# Reading an antibody interface on ribosomal protein L38e

We started with an antibody Fv whose loops lay across the strands of its target, the 50S ribosomal protein L38e from the TACK group of archaea.

Target: MIYFSWWSEMPTEIKDVDEFIEISRRARYCLVKRLKDIVKLKLRTRRMLYTLKVKPSRTDEILKKIHCEVREI

Starting design: VH: QVQLVQSGAEVKKPGASVKVSCKGSGYTSDKGYYHWVRQAPGQRLEWIGEIFPYTGITKYNQKFKGRVTLTVDISASTAYMELSSLRSEDTAVYYCARLPSLKSRAGQYIWGQGTLVTVSS VL: DVVMTQSPLSLPVTPGEPASISCRSSQSDDDDDGRSWYNWYLQKPGQSPQLLIYGAIIRASGVPDRFSGSGSGTDFTLKISRVEAEDVGVYYCMQENDDEDTFGQGTKVEIK

The predicted pose of the binder on its target:
Amino acid sequence: MIYFSWWSEMPTEIKDVDEFIEISRRARYCLVKRLKDIVKLKLRTRRMLYTLKVKPSRTDEILKKIHCEVREI
Amino acid sequence: QVQLVQSGAEVKKPGASVKVSCKGSGYTSDKGYYHWVRQAPGQRLEWIGEIFPYTGITKYNQKFKGRVTLTVDISASTAYMELSSLRSEDTAVYYCARLPSLKSRAGQYIWGQGTLVTVSS
Amino acid sequence: DVVMTQSPLSLPVTPGEPASISCRSSQSDDDDDGRSWYNWYLQKPGQSPQLLIYGAIIRASGVPDRFSGSGSGTDFTLKISRVEAEDVGVYYCMQENDDEDTFGQGTKVEIK
């Protein structure tokens, strides 16, 4: 019962930009999918595909800090 | 216009080393991998490895572990692949490939013209 | 280790007819948006490889719409709706994962 509150630790979506940038150090590539009101960034690591959702206005700033190859899709 | 220009053909003896260069032009990003791929006569394409210029981090096909070294000179926009302890089976055309810029679509990968390395006694 | 298996290895064609090339991966590579990072390359005689399809289904820039990719899981297909003489060469599938790229054996397409 109480363990349900800890499942918030497991999803593929990352909400903290700095955490996402740190994960990029162990990712092979970052996919960028630009939608009308949001941009999805995805990191391919060995076991997980991590997703960060960001506003279009913040995207280029974040991409400059990513530590793997960025690919637009 | 973006191009990758590779160094010229090389003839080597078994046991020697070869260093192939790949010079990029028409772009400025250090956040595109240089991939290296080879093709022996009549054989499939074979991925050798990659280097990320921004970090210097490399990944290698395990087949070449211990014999291949990838480096990059960011200021010269040039990547290098060195393969040591050459054998006749290493005779191949060696290619470099990369995305030209940070905002490139994945379908915009460009390839060098290839460098023939011949290993013979 | 990933093994990519293509079929057929040789494909004689008549211009104007459709062609189909299959590729199977020994190991699935999934993601949230496409489930696969499979690419198709064409190497024309005497040339460097040319990317045709990436992400299993997305045509690279400048690639004619007669080329299409499909598939999921471990099985992928490249189709040419009407083969042209300029389409001759060797076609390779390739899988990208977190660590390496792996090419198939190649399918030689030639005019019969």

Every structure and binding effect here came from computation, not measurement. Numbering is sequential along each chain.

Heavy-chain CDR-H3 paired backbone to backbone with target E72, while heavy-chain Y33, F52 and Y54 covered target H67 to E69. Around them, acidic side chains from both antibody chains formed salt bridges with target R28, K42, R44 and R71. This design was our first running best.

## Trial 1

We combined heavy-chain F52L/S104G/Y109Q with light-chain N97D. Heavy-chain F52 had covered target H67, C68 and E69, and heavy-chain S104 and Y109 had hydrogen-bonded to target E72 and E69, respectively. The light-chain N97 backbone had bonded to target R28.

For this binder, the set was predicted to hinder binding severely. No reliable pose emerged, and no single mutation could be blamed.

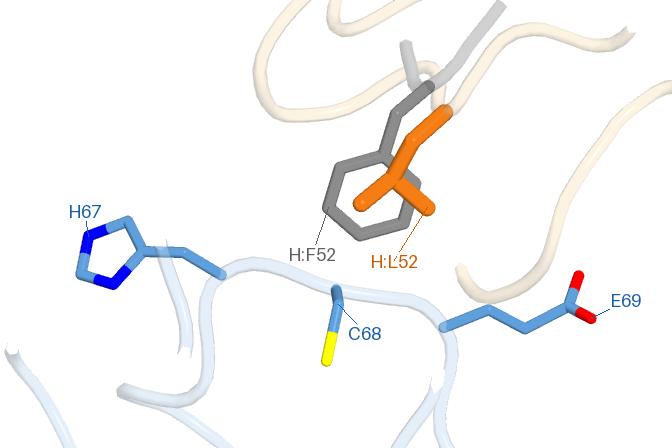
Heavy-chain F52L beside target H67, C68 and E69, with the old side chain gray, the new one orange and target residues blue. In every panel, a dashed line is a polar contact in that particular model; some don't hold up in repeat predictions, and the text doesn't count them.

## Trial 2

Heavy-chain F52E changed only that CDR-H2 ring lying over target H67, C68 and E69.

The binder with F52E was a weaker predicted hit than the running best. Its placement was uncertain, but glutamate probably sacrificed aromatic packing and brought a like charge near target E69.

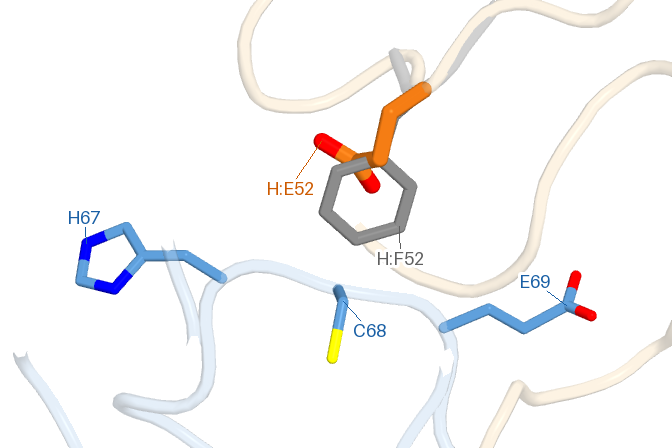
Heavy-chain F52E beside target H67, C68 and E69.

## Trial 3

Next came heavy-chain K31W/L102F. The CDR-H1 lysine had hydrogen-bonded to the backbone of target K64 and I66, and the CDR-H3 leucine had grazed target V70.

The computed consequence was weakened binding, with no dependable pose. Lysine suits the exposed carbonyls at a helix end, so its loss was a plausible cause, though never isolated.

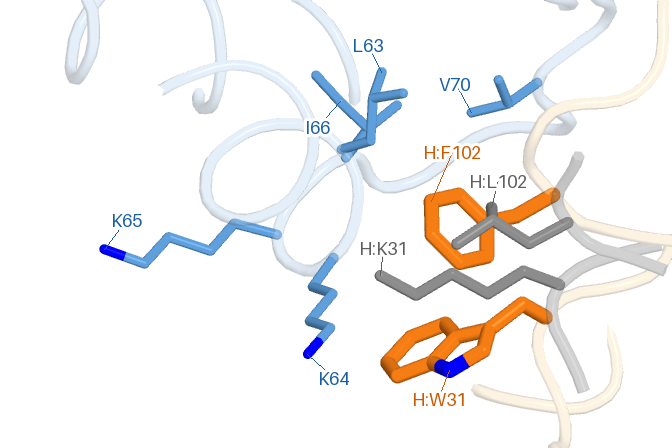
Heavy-chain K31W/L102F with target L63 to I66 and V70.

## Trial 4

Heavy-chain R105I replaced a CDR-H3 arginine that had only brushed target E72.

Placed in the running best, it shifted predicted binding very favorably and was carried forward. Isoleucine packed against target E72 and the pose moved, costing heavy-chain F52 its contact with target H67 and heavy-chain Y109 its bond to target E69. The arginine had made no salt bridge, and a beta-branched residue may have better supported the strand-like pairing on either side.

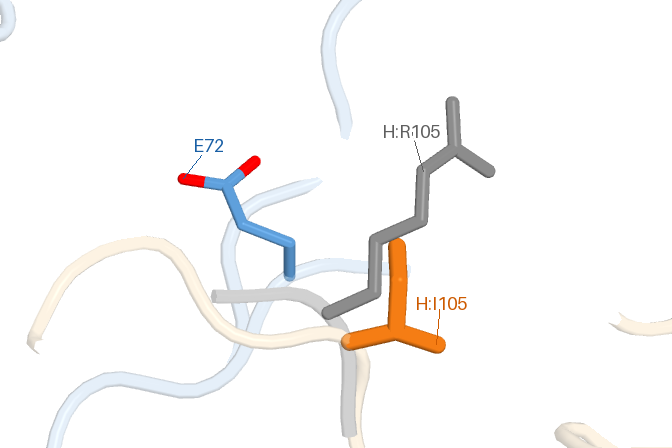
Heavy-chain R105I beside target E72.

## Trial 5

Heavy-chain L102K/G107A came with light-chain N97D/E100P. Heavy-chain L102 had skimmed target V70, heavy-chain G107 had no regular partner, and both light-chain residues had bonded to target R28 through their backbones.

When evaluated, this binder was predicted to bind far more weakly than the running best. It could not be placed reliably. Proline may have distorted CDR-L3, although the other mutations could equally have contributed.

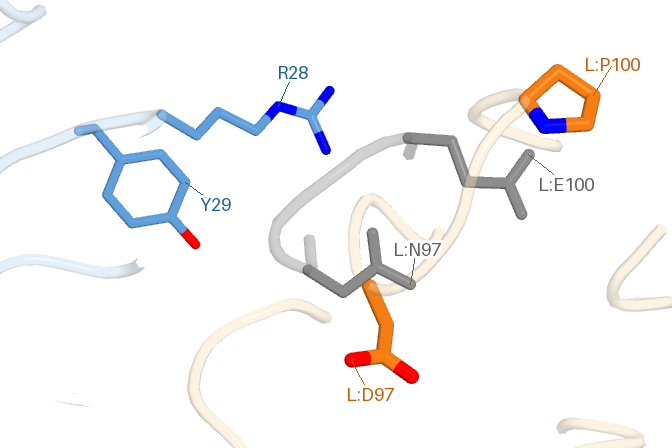
Light-chain N97D/E100P beside target R28 and Y29.

## Trial 6

We tried heavy-chain H35T/S104E with light-chain Y54D/N97D. Heavy-chain H35 had lightly touched target R28 and R71, and heavy-chain S104 had paired with target E72. Light-chain Y54, in the framework, had rested on target I73, while light-chain N97 had bonded to target R28.

For this binder, the combination greatly hindered modelled binding and left no trustworthy pose. Added acids near target E72 and I73 were one possible cause.

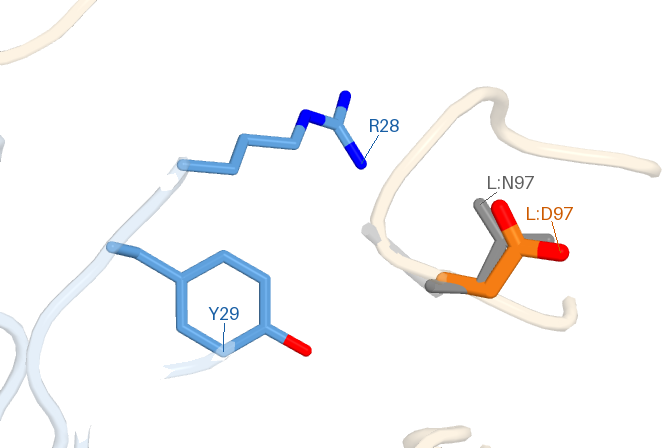
Light-chain N97D beside target R28 and Y29.

## Trial 7

Heavy-chain G32A and light-chain D33E altered CDR-H1 and CDR-L1 residues that had just reached target E69 and L49, respectively.

The binder with this pair was a stronger predicted hit than the running best, and replaced it. The alanine still only grazed target E69, whereas the glutamate packed against target K42 and formed a salt bridge. Its longer reach may have helped, but so might alanine's stiffer backbone.

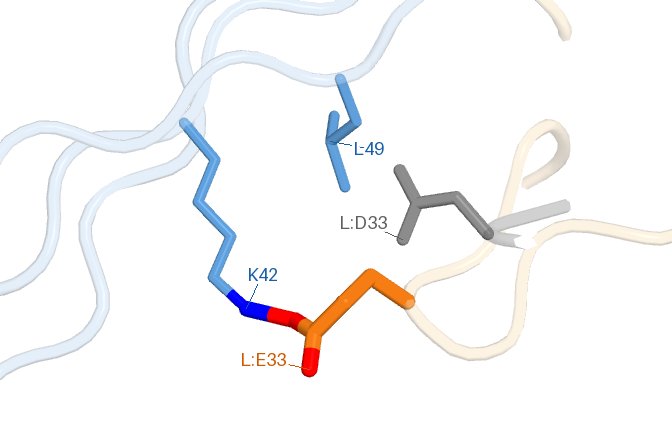
Light-chain D33E with target K42 and L49.

## Trial 8

Heavy-chain F52W/S104R enlarged both the ring over target C68 and E69 and the serine paired with target E72.

The predicted consequence was greatly weakened binding. Tryptophan covered target H67 and C68 but left E69, while arginine kept the pairing and bonded to the target V70 backbone. Despite new salt bridges elsewhere, heavy-chain Y54 lost target H67 and heavy-chain K31 lost its bond to target I66. Extra bulk may have displaced useful neighbors.

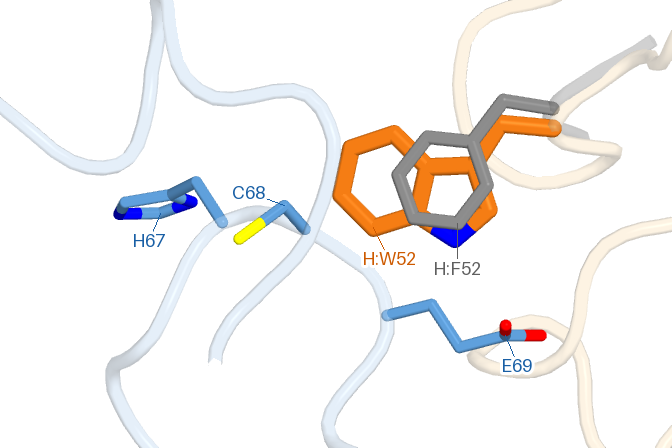
Heavy-chain F52W beside target H67, C68 and E69.

## Trial 9

Light-chain I57K changed a CDR-L2 residue with no persistent target contact.

Placed in the running best, it shifted computed binding unfavorably. Lysine found no steady partner either, so the contacts did not explain the result.

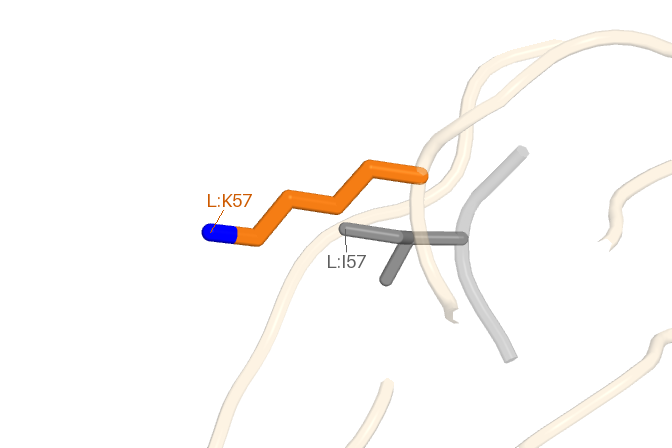
Light-chain I57K, with no target residue close enough to draw.

## Trial 10

Heavy-chain A32G/I105R restored the starting residues beside target E69 and E72, and came with light-chain R35Y/N97D. Light-chain R35 had leaned on the like-charged target R44, and light-chain N97 had bonded to target R28.

On evaluation, this binder was expected to bind much more weakly than the running best. Yet the tyrosine covered target L31 and I73, the restored arginine contacted target E72 and I73, and the aspartate kept its backbone bond. Given trial 4, losing heavy-chain I105 probably contributed.

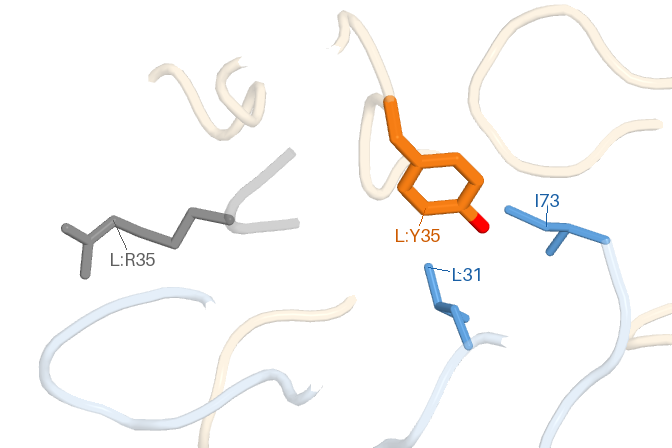
Light-chain R35Y beside target L31 and I73.

## Trial 11

Light-chain E33D/G34L/I57K/D99R touched every CDR of that chain. The glutamate had formed a salt bridge with target K42, the glycine had brushed target R44 and L49, the isoleucine had no steady partner, and the aspartate had grazed target R28.

For this binder, the set was predicted to help binding, and it was carried forward. Of the new residues, only the leucine reached the target, lightly, at E9. Light-chain E96 gained packing and a salt bridge with target R28, while light-chain N97 and E100 lost their backbone bonds to it. That rearrangement may explain the gain, but no mutation could be credited, least of all light-chain I57K, which had fared worse alone.

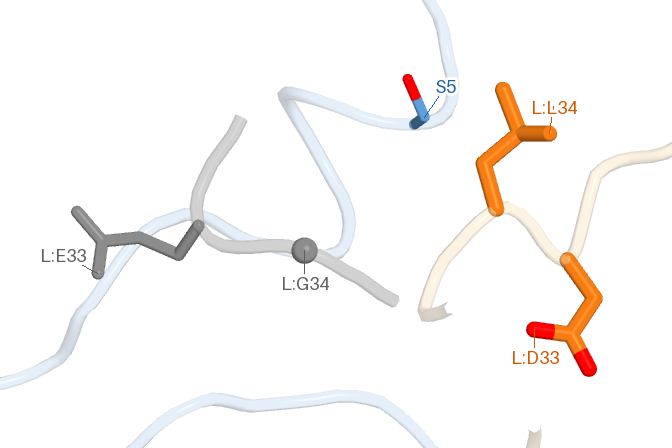
Light-chain E33D/G34L with target S5.

## Trial 12

Light-chain D32N removed a CDR-L1 charge that had scarcely touched target S8.

The binder with D32N was a comparable predicted hit to the running best, which stayed in place. Asparagine made no lasting contact, and light-chain E96 lost its packing against target R28. This peripheral charge seemed dispensable.

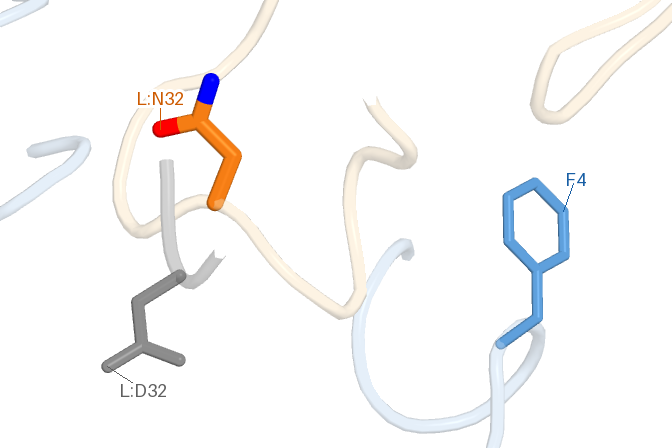
Light-chain D32N with target F4.

## Trial 13

Heavy-chain K31S/A32D replaced the lysine bonded to target K64 and I66, and the alanine bordering target E69.

The modelled consequence was sharply weakened binding, without a credible pose. Serine was probably too short to reach the helix end, and aspartate may have repelled target E69; this trial could not separate those effects.

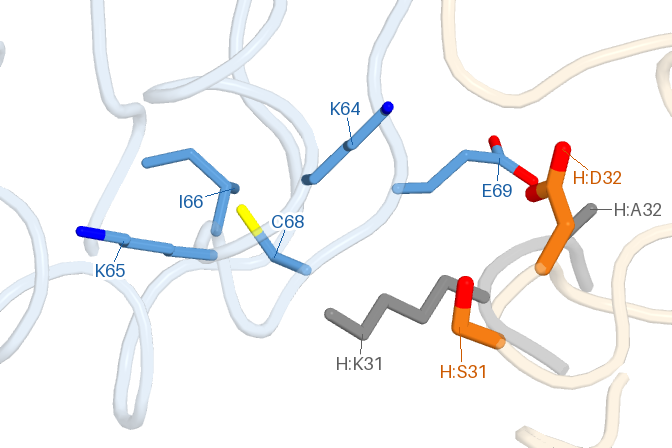
Heavy-chain K31S/A32D with target K64, K65, I66, C68 and E69.

## Trial 14

Heavy-chain Y33P replaced a CDR-H1 tyrosine that had both packed against and hydrogen-bonded to target R28 and E69.

Placed in the running best, it shifted predicted binding very unfavorably, leaving the pose unresolved. Proline lacks the aromatic ring, hydroxyl and backbone NH, so it probably removed packing and bonding together.

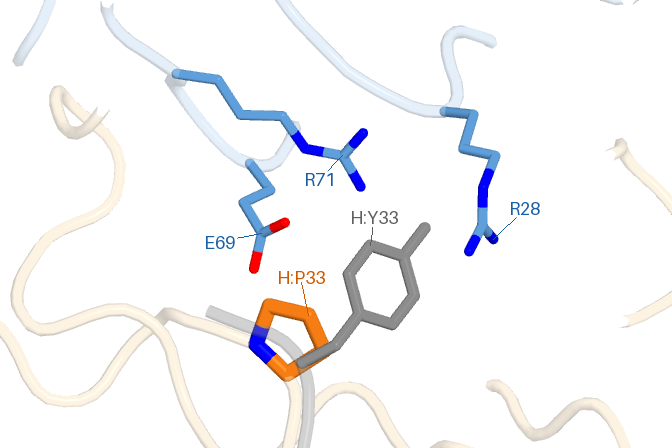
Heavy-chain Y33P beside target R28, E69 and R71.

## Trial 15

Heavy-chain L102A/S104Y changed the leucine skimming target V70 and E72, and the serine paired with the target E72 backbone.

When evaluated, this binder was predicted to bind far more weakly than the running best. Alanine still grazed target E72, but tyrosine made no stable contact, and heavy-chain A106 lost its hold on target R71 and E72. The bulky ring may have broken the pairing, though it was not tested alone.

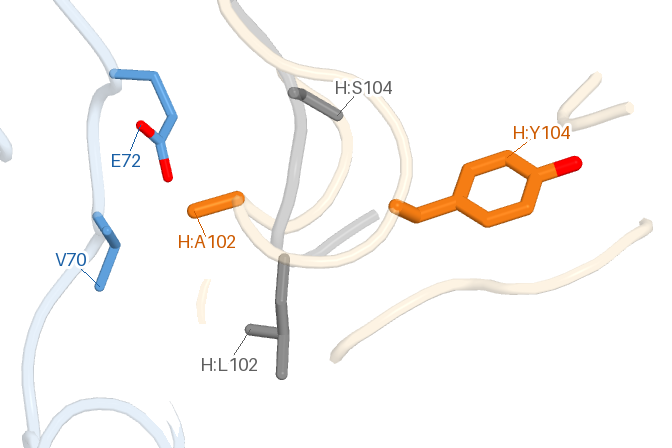
Heavy-chain L102A/S104Y beside target V70 and E72.

## What this target wants

The best design came from trial 11, with far better predicted binding than the start and a confidently modelled interface. It carried heavy-chain G32A/R105I and light-chain G34L/I57K/D99R.

Final design: VH: QVQLVQSGAEVKKPGASVKVSCKGSGYTSDKAYYHWVRQAPGQRLEWIGEIFPYTGITKYNQKFKGRVTLTVDISASTAYMELSSLRSEDTAVYYCARLPSLKSIAGQYIWGQGTLVTVSS VL: DVVMTQSPLSLPVTPGEPASISCRSSQSDDDDDLRSWYNWYLQKPGQSPQLLIYGAKIRASGVPDRFSGSGSGTDFTLKISRVEAEDVGVYYCMQENDREDTFGQGTKVEIK

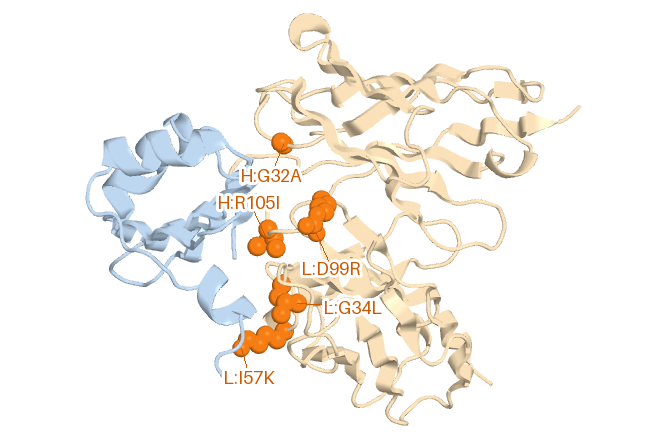
The final complex, with the target pale blue, the binder pale orange and side chains that differ from the start as orange spheres.

The predictions favored backbone pairing of heavy-chain S104 and A106 with target E72, with isoleucine rather than arginine between them. They favored heavy-chain aromatics Y33, F52 and Y54 over target R28 and H67 to E69, and a long, positive heavy-chain K31 at the helix end. In the best model, acidic heavy-chain E50 and light-chain E96 met target R28, the latter also reaching target R71. Heavy-chain K103 paired with target D60, and light-chain aromatics W37 and Y54 covered the hydrophobic patch at target L31 and I73.

The predictions argued against proline at heavy-chain 33, glutamate at heavy-chain 52 and light-chain I57K on its own. Every variant that replaced heavy-chain K31, L102 or S104, or carried light-chain N97D, also fell behind, although those mutations only ever came with others.